Designing a minibinder against ribosome-binding factor A

How can a small helical protein hold on to a surface where oily and charged side chains lie side by side? Covering nonpolar groups usually favors association, but covering a charge strips it of water, a cost that a suitable partner must repay. The chosen site on ribosome-binding factor A from Pseudomonadota posed this problem across helices, strands and loops.

Target sequence: MKRPVKRAFPRARRIEAAIRDSVASMVLKGELKDPRLKQIVISGVEVSRDLQVATIYFIVLGERDQGVLAEQRKALGHAAGYIQRRLAHELELRRAPELRFLVDESFEQGSRIDELLRNL

Starting binder, a 78-residue design with two helices: SPEERALRFFIRIGPIFIRISARILEEELAELEEGGSEEKEEEVEEMVEEMADIHRQLGEIVLEAFRRWRRRRREEQQ

Computed backbone of the complex, before any changes:
Amino acid sequence: MKRPVKRAFPRARRIEAAIRDSVASMVLKGELKDPRLKQIVISGVEVSRDLQVATIYFIVLGERDQGVLAEQRKALGHAAGYIQRRLAHELELRRAPELRFLVDESFEQGSRIDELLRNL
Amino acid sequence: SPEERALRFFIRIGPIFIRISARILEEELAELEEGGSEEKEEEVEEMVEEMADIHRQLGEIVLEAFRRWRRRRREEQQ
Repeated sequence: MKRPVKRAFPRARRIEAAIRDSVASMVLKGELKDPRLKQIVISGVEVSRDLQVATIYFIVLGERDQGVLAEQRKALGHAAGYIQRRLAHELELRRAPELRFLVDESFEQGSRIDELLRNL
Repeated sequence: SPEERALRFFIRIGPIFIRISARILEEELAELEEGGSEEKEEEVEEMVEEMADIHRQLGEIVLEAFRRWRRRRREEQQ
């Protein structure tokens, strides 16, 4: 795996990692209650340059057709306010970023990746 | 290739997932030692079972991706 020398630094990187770890923990501990979220794995977070928006990337284990993905994205959207409040408190942020949830496209690559996942 | 992307994805997220899982377990064990009940112990066991299932699924994906990557590489060498 290549790693470029250039970096977005260090406050943005720390905030991204902290959000990623906190949201991943919420999912793994079952704190988000919605059953549609039981098979989600958080894969990354990107924050905007002004730190006002955080995009949270996820993948879905198990059934992965577009209808299921749309429902899981909707469920994350419904949980967004709760997640944002938890992040503000846990990370001691004066203002938590607005949350957006996107499927991790680096994992999504058509039917071949779907086949790998289905063989679980 | 799809197989290489899957492997690189899991190289990227695997350490993170393991670290978070371990931290959760450490926290839950500490709470049980401070005054856990049998009811709380059962809740933690259920959580650990679900967490272990996700770990299993991720491992199976990695193994299948590697097997497919290996097959593709052999075919290209023939």

All structures and binding changes described here were predicted by a computational model, and none was observed in an experiment. Each variant was made from the working design, meaning the best design up to that point, and was compared with it. Mutations always refer to the binder.

1. The variant Ile20Glu changed a first-helix residue that lay against the target's Asp21, Ala24 and Ser25. With Ile20Glu applied, predicted binding was greatly reduced, and the mutation was dropped. The model could no longer place the binder reliably. Glutamate probably failed on two counts, removing a nonpolar contact and bringing a negative charge close to the target's Asp21.

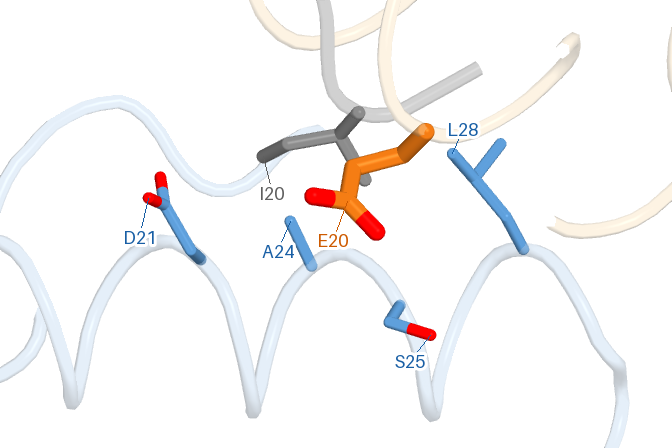
Ile20Glu beside the target's Asp21, Ala24, Ser25 and Leu28, with the old side chain gray, the new one orange and target residues blue. Here and below, any dashes link polar atoms that lie close in one sampled model; the text follows the consensus of the predictions, so the two can differ.

2. In Arg23Ile + Glu27Met + Asp53Val, three charged residues became nonpolar. Arg23 had formed a salt bridge with the target's Asp21, while Glu27 and Asp53 had only grazed its Lys29 and Gln39, respectively. Under these mutations, the modelled interface became much weaker, and the set was discarded. No dependable binding arrangement emerged. Losing the salt bridge was a plausible cause, but it could not be separated from the other two changes.

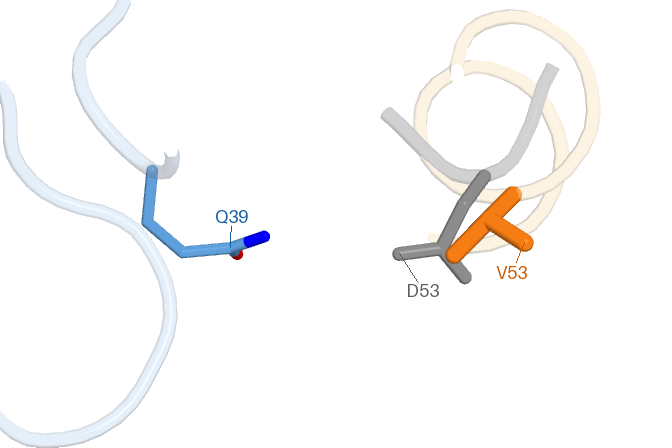
Asp53Val near the target's Gln39, with the variant laid onto the earlier design's pose.

3. Arg8Ser shortened a first-helix side chain that had no lasting contact with the target. When Arg8Ser was engineered into the binder, it gave an essentially unchanged partner in the prediction, so Arg8 stayed. Serine made no regular contact either, which suggested that the position contributed little to the interface.

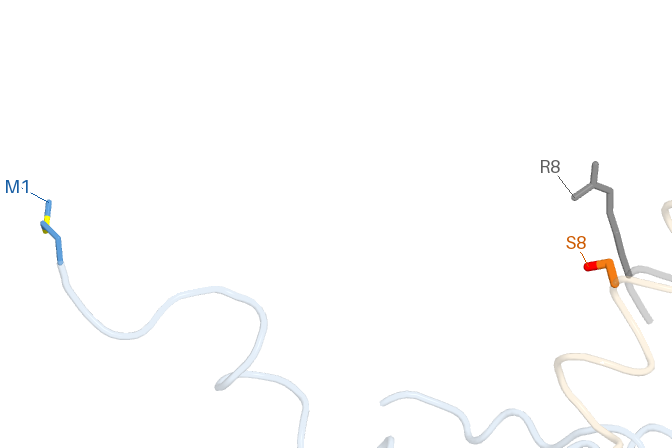
Arg8Ser with the target's Met1.

4. Ile61Ala trimmed a second-helix residue that made only marginal contact with the target's Leu61 (the shared number was a coincidence). The computed verdict on Ile61Ala was strongly affinity-reducing, and isoleucine was retained. The binder's placement became uncertain. So faint a contact did not readily explain so large a loss, although the isoleucine may have filled nonpolar space or supported the binder's own fold in a way that a methyl group could not.

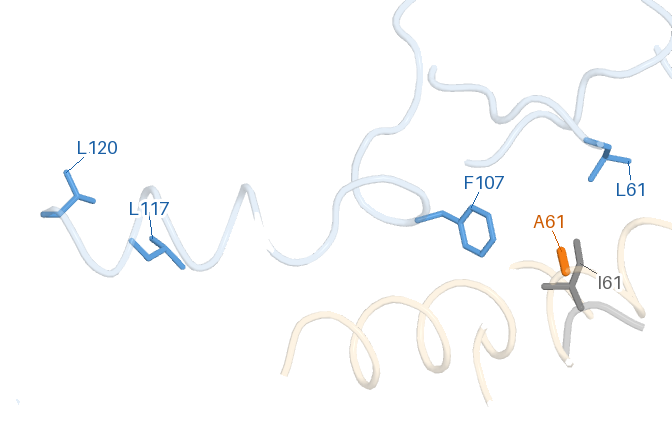
Ile61Ala among the target's Leu61, Phe107, Leu117 and Leu120.

5. Arg8Glu reversed the charge of the first-helix arginine that lay clear of the interface. In the model, Arg8Glu left affinity about where it had been, and it was not adopted. Glutamate also failed to engage the target. Positive, neutral and negative side chains had now fared alike here, as would be expected of a position exposed mainly to solvent.

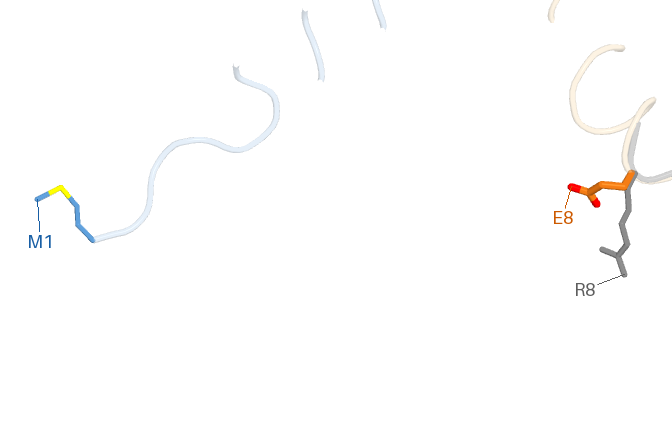
Arg8Glu with the target's Met1.

6. Gln57Leu replaced a second-helix residue that hydrogen-bonded to the target's Gln39 and rested against its Leu61. With Gln57Leu applied, binding was predicted to fall sharply, so glutamine was kept. The model found no convincing complex. Leucine is similar in size and could in principle have suited the neighboring leucine, but it cannot hydrogen-bond through its side chain, so the missing amide was the likely problem.

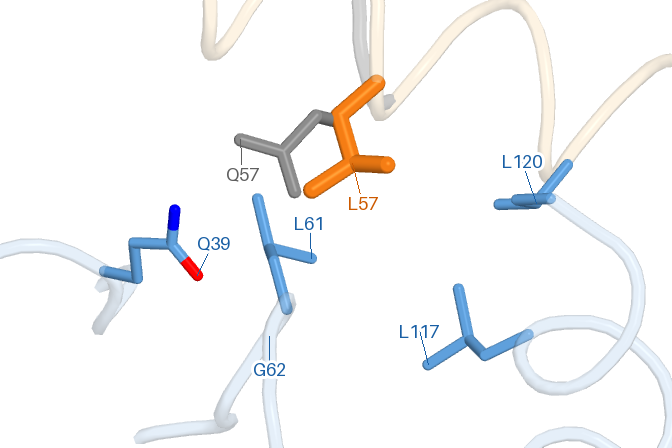
Gln57Leu near the target's Gln39, Leu61, Gly62, Leu117 and Leu120.

7. Glu64Val put a small nonpolar group farther along the second helix, where glutamate had no consistent target partner. Under Glu64Val, the computed interface became neither stronger nor weaker, and the working design stood. Valine found no partner either. Added hydrophobicity presumably earned nothing because it covered no target surface.

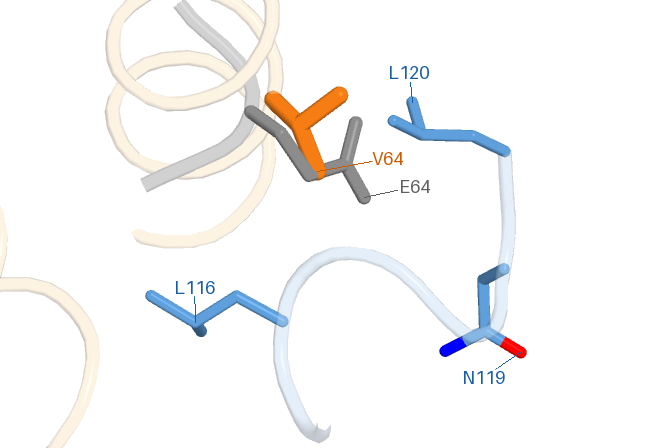
Glu64Val with the target's Leu116, Asn119 and Leu120.

8. Phe9Ala + Ile20Phe + Ile54His altered three packing residues. Phe9 had nestled against the target's Ser43, Ile59, Asp104 and Phe107, Ile20 against its Asp21, Ala24 and Ser25, and Ile54 against its Gln39 and Leu61. Engineering in all three produced a far looser predicted partner, which was set aside. Its position on the target was unresolved. A cavity at 9, crowding at 20 and added polarity at 54 were all possible causes, and this variant could not distinguish them.

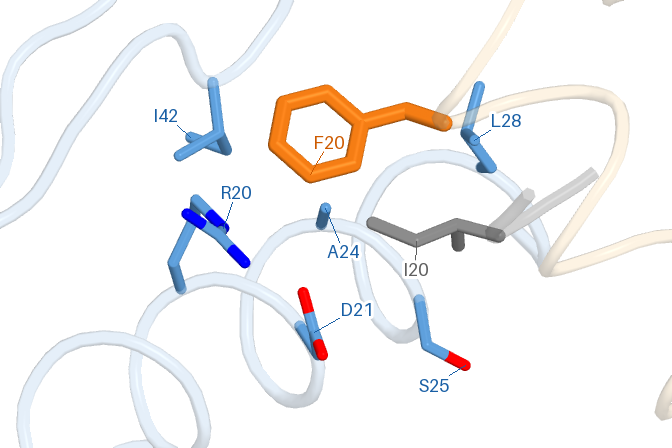
Ile20Phe beside the target's Arg20, Asp21, Ala24, Ser25, Leu28 and Ile42.

9. Phe9Arg + Met47Lys + Leu58Phe again changed the ring that met the target's Ser43, Ile59, Asp104 and Phe107. Met47 had leaned on the target's Lys29, and Leu58 had just brushed its Leu61. The prediction classed the combination as affinity-reducing, and it was not kept. No trustworthy pose was obtained. Arginine may have suited the nonpolar part of the ring's site poorly, and Lys47 may have repelled the target's Lys29, but neither effect was isolated.

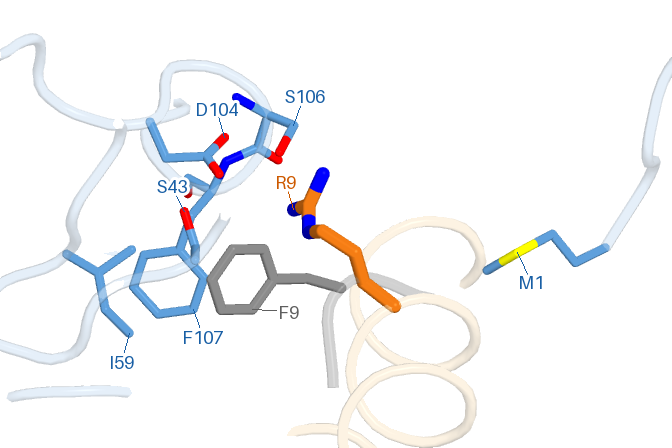
Phe9Arg near the target's Met1, Ser43, Ile59, Asp104, Ser106 and Phe107, with the variant laid onto the earlier design's pose.

10. Ile16Asn introduced an amide where a first-helix isoleucine had pressed against the target's Arg20. The mutation raised predicted affinity, and this variant became the working design. Asparagine only skimmed the arginine, so no new bond accounted for the gain. One possibility was that a polar side chain let the target's charged group stay better hydrated than isoleucine had.

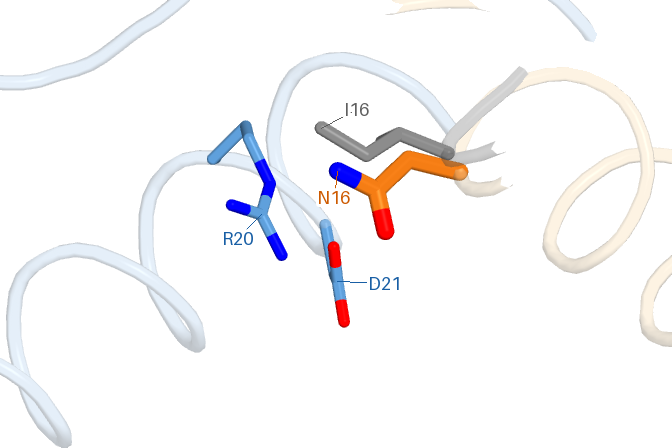
Ile16Asn beside the target's Arg20 and Asp21.

11. The next variant was Arg12Leu + Ile24Met + Arg68Lys. Arg12 had hydrogen-bonded to the target's Ser43 backbone and to its Ser106, and had formed a salt bridge with its Asp104. Ile24 had contacted the target's Ser25, Leu28 and Lys29, and Arg68 its Leu116. With these mutations applied, expected binding was severely reduced, and all three were rejected. The model did not settle on a binding mode. Arg12Leu was the most drastic chemical change, since leucine could make none of those polar interactions, but the two milder substitutions may also have contributed.

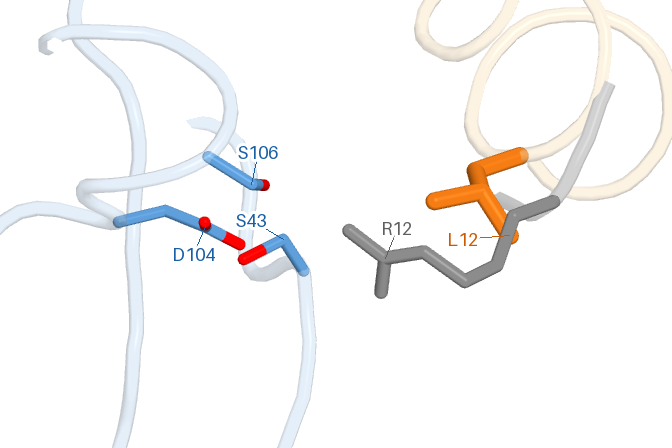
Arg12Leu near the target's Ser43, Asp104 and Ser106, with the variant laid onto the earlier design's pose.

12. Pro15Arg replaced a proline within the first helix that had no persistent contact with the target. Under Pro15Arg, the predicted interface became stronger, and the mutation joined Ile16Asn in the working design. Arg15 itself stayed off the target, but contacts shifted elsewhere. The binder's Ala6 now met the target's Phe107, and its Phe10 and Glu64 reached the target's Leu116. Meanwhile Arg12 lost its links to the target's Asp104 and Ser106, and Phe17 left the target's Val41. Proline lacks the backbone NH needed for helical hydrogen bonding, so replacing it may have made the helix more regular and changed how it sat.

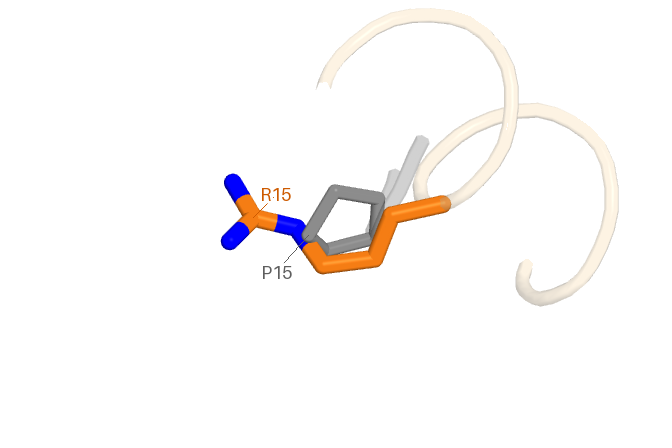
Pro15Arg, with no target residue close enough to be drawn.

13. Glu28Arg reversed a first-helix charge. Glu28 had paired with the target's Lys29 in the starting design but by now hardly reached it. With Glu28Arg engineered in, the binder was predicted to be an equally good partner, and the mutation was not carried forward. Arg28 brought a like charge near the lysine, while the binder's Glu27 formed a salt bridge with it. The new pairing may have offset the repulsion.

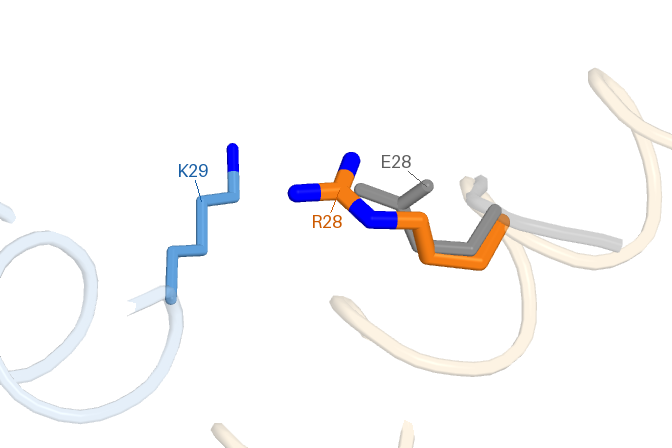
Glu28Arg beside the target's Lys29.

14. Ile61Leu moved the branch point of a side chain that now lay against the target's Leu117 and Leu120. Computationally, Ile61Leu was affinity-neutral, and the working design kept isoleucine. The leucine held both contacts and added the target's Leu116, while the binder's Arg68 gained contact with the target's Arg112 and Ile113. Against this, the binder's Phe10 lost the target's Ile59 and Leu116, and its Glu64 lost the target's Asn119. Taken with the alanine result, this suggested that nonpolar bulk mattered more here than exact shape.

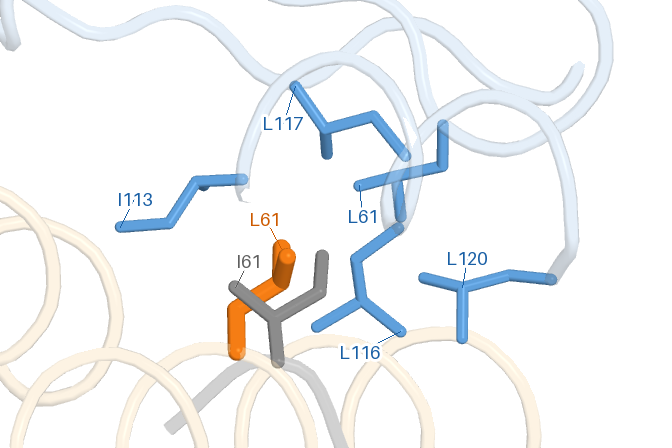
The binder's Ile61Leu among the target's Leu61, Ile113, Leu116, Leu117 and Leu120.

15. Ile13Ser placed a small polar residue where a first-helix isoleucine had sat against Ser43, in a target strand. This mutation lowered modelled affinity drastically and was discarded. The binder no longer adopted a well-defined position. Although its partner was a serine, the isoleucine had probably served to cover the strand surface, which a short hydroxyl-bearing side chain could not do.

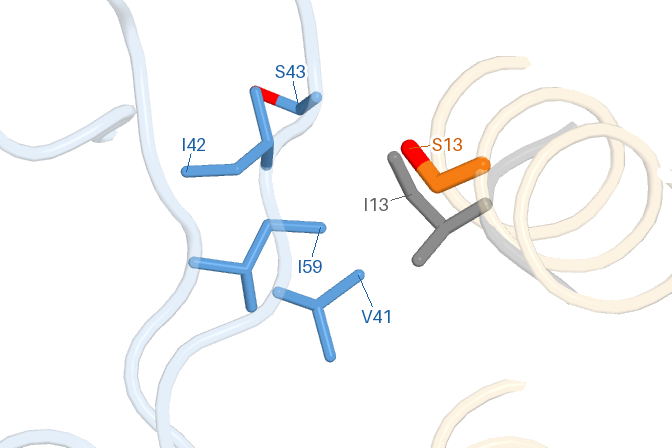
Ile13Ser facing the target's Val41, Ile42, Ser43 and Ile59.

16. Ala6Ser + Glu50Asp + Glu60Gln combined three conservative changes. Ala6 had touched the target's Phe107, Glu50 had lain along its Lys38 and formed a salt bridge with it, and Glu60 had been at the fringe of its Leu120. With the three applied, predicted binding was reduced, so none was kept. Ser6 only grazed the target's Phe107 and Ser111, Asp50 scarcely reached its Lys38, and Gln60 had no regular contact. Aspartate was apparently too short to maintain the salt bridge, though the loss could not be assigned to that mutation alone.

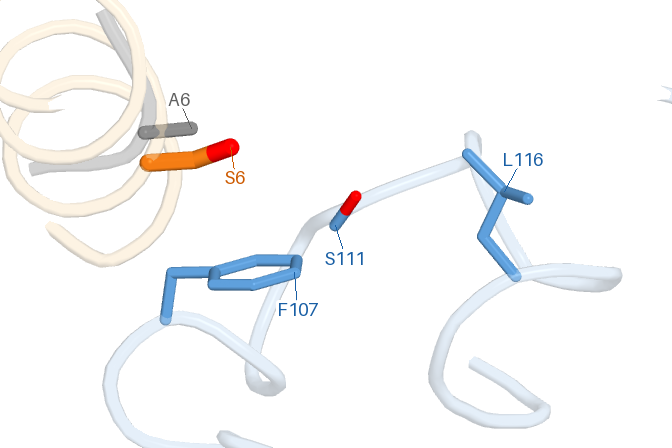
Ala6Ser near the target's Phe107, Ser111 and Leu116.

17. Phe9Val changed, this time by itself, the ring that spanned the target's Ser43, Ile59, Asp104 and Phe107. Under Phe9Val, the computed interface became far weaker, and phenylalanine stayed. Of those partners, valine retained only Phe107. The binder's Ile13 picked up the target's Ile59, but its Phe10 lost the target's Leu116 and its Leu58 lost the target's Leu61. Hydrophobicity alone seemed insufficient without the ring's size and reach, a reading consistent with the earlier variants containing alanine or arginine here.

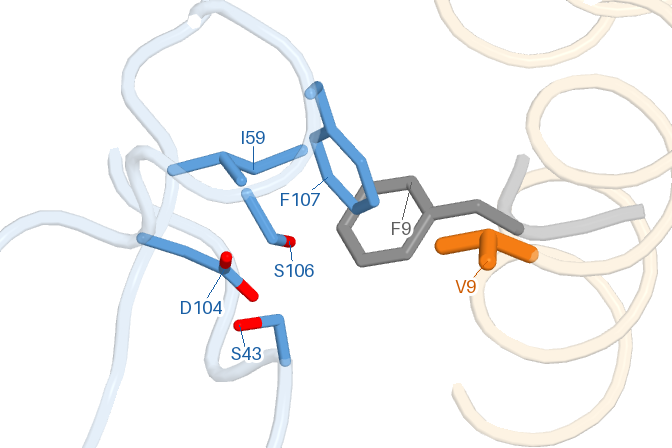
Phe9Val among the target's Ser43, Ile59, Asp104, Ser106 and Phe107.

18. In Ile13Leu + Asn16Leu + Asp53Ser, the original isoleucine had rested on the target's Ser43, while the asparagine and aspartate had lightly touched its Arg20 and Gln39, respectively. Engineering in this set gave a looser predicted partner, and it was dropped. Leu13 spread over the target's Val41, Ser43 and Ile59, Leu16 lay against its Arg20, and Ser53 lost contact. The salt bridge from the binder's Glu50 to the target's Lys38 disappeared, as did the contact of its Leu58 with the target's Leu61. A nonpolar residue at 16 may have undone the earlier gain there, but the other changes clouded that inference.

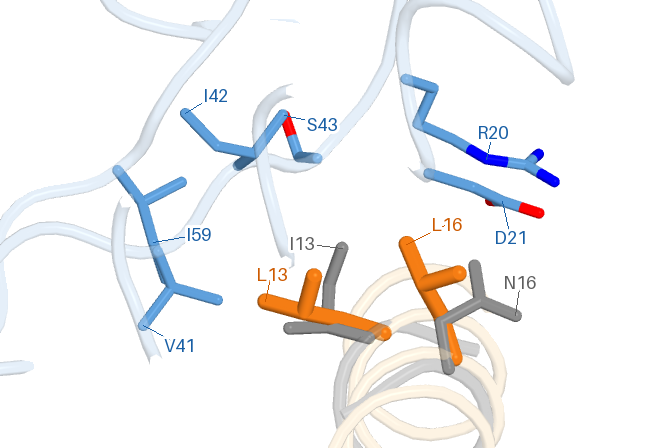
Ile13Leu and Asn16Leu near the target's Arg20, Asp21, Val41, Ile42, Ser43 and Ile59.

19. Phe17Thr + Glu46Lys + Ile61Leu involved both helices. Phe17 had contacted the target's Leu28, Glu46 had just reached its Lys38, and Ile61 had lain against its Leu117 and Leu120. The combination was predicted to be affinity-enhancing and became the working design. Thr17 and the binder's Leu61 kept their predecessors' partners, while Lys46 made no lasting contact. The binder's Ile54 gained the target's Gln39, whereas its Leu58 and Glu64 lost the target's Leu61 and Asn119, respectively. These shifts did not clearly explain the improvement. Since Ile61Leu alone had been neutral, the gain presumably involved one or both of the other mutations, perhaps acting together with it.

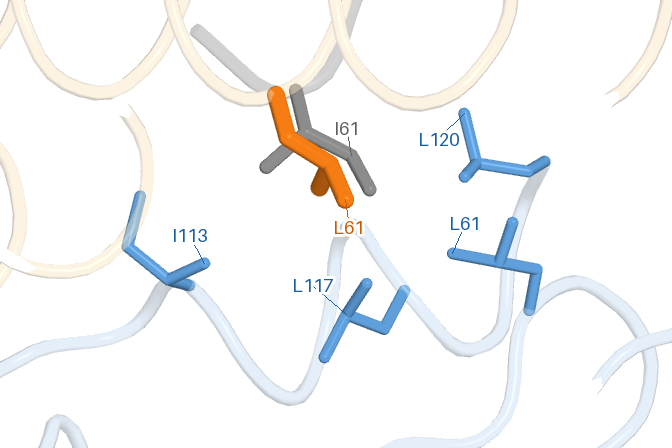
The binder's Ile61Leu among the target's Leu61, Ile113, Leu117 and Leu120.

The best design overall carried Pro15Arg + Ile16Asn + Phe17Thr + Glu46Lys + Ile61Leu. It was predicted to bind far better than the starting design, and its interface was modelled with confidence.

Final binder: SPEERALRFFIRIGRNTIRISARILEEELAELEEGGSEEKEEEVEKMVEEMADIHRQLGELVLEAFRRWRRRRREEQQ

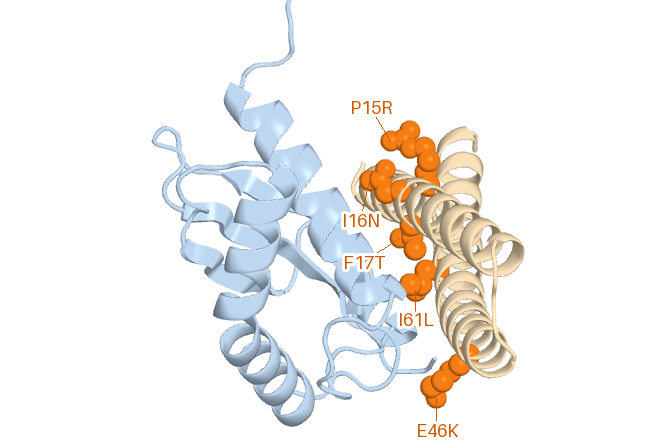
The final complex, with the target pale blue, the binder pale orange and side chains that differ from the start shown as orange spheres.

On the binder's first helix, the predictions favored a large aromatic residue at 9 against the target's Ser43, Ile59, Asp104 and Phe107, flanked by Ala6 and Phe10 on Phe107. They also favored isoleucine at 13 over the target's Ser43, and at 20 on the target helix bearing Asp21, Ser25 and Leu28. Ile24 extended that packing, and Arg12 hydrogen-bonded to the target's Ser43 backbone, though neither was tested alone. Arginine was preferred to proline at 15 and asparagine to isoleucine at 16, while threonine sufficed at 17 in the final combination.

On the second helix, the predictions favored glutamine at 57, hydrogen-bonding to the target's Gln39, and isoleucine or leucine at 61, against the target's Leu117 and Leu120. Evidence from combined mutations also supported keeping a glutamate at 50 long enough to reach the target's Lys38. The changes to avoid, according to the model, were shrinking the side chains at 9, 13 or 61, placing an acid at 20 next to the target's Asp21, and trading the amide at 57 for a purely nonpolar group.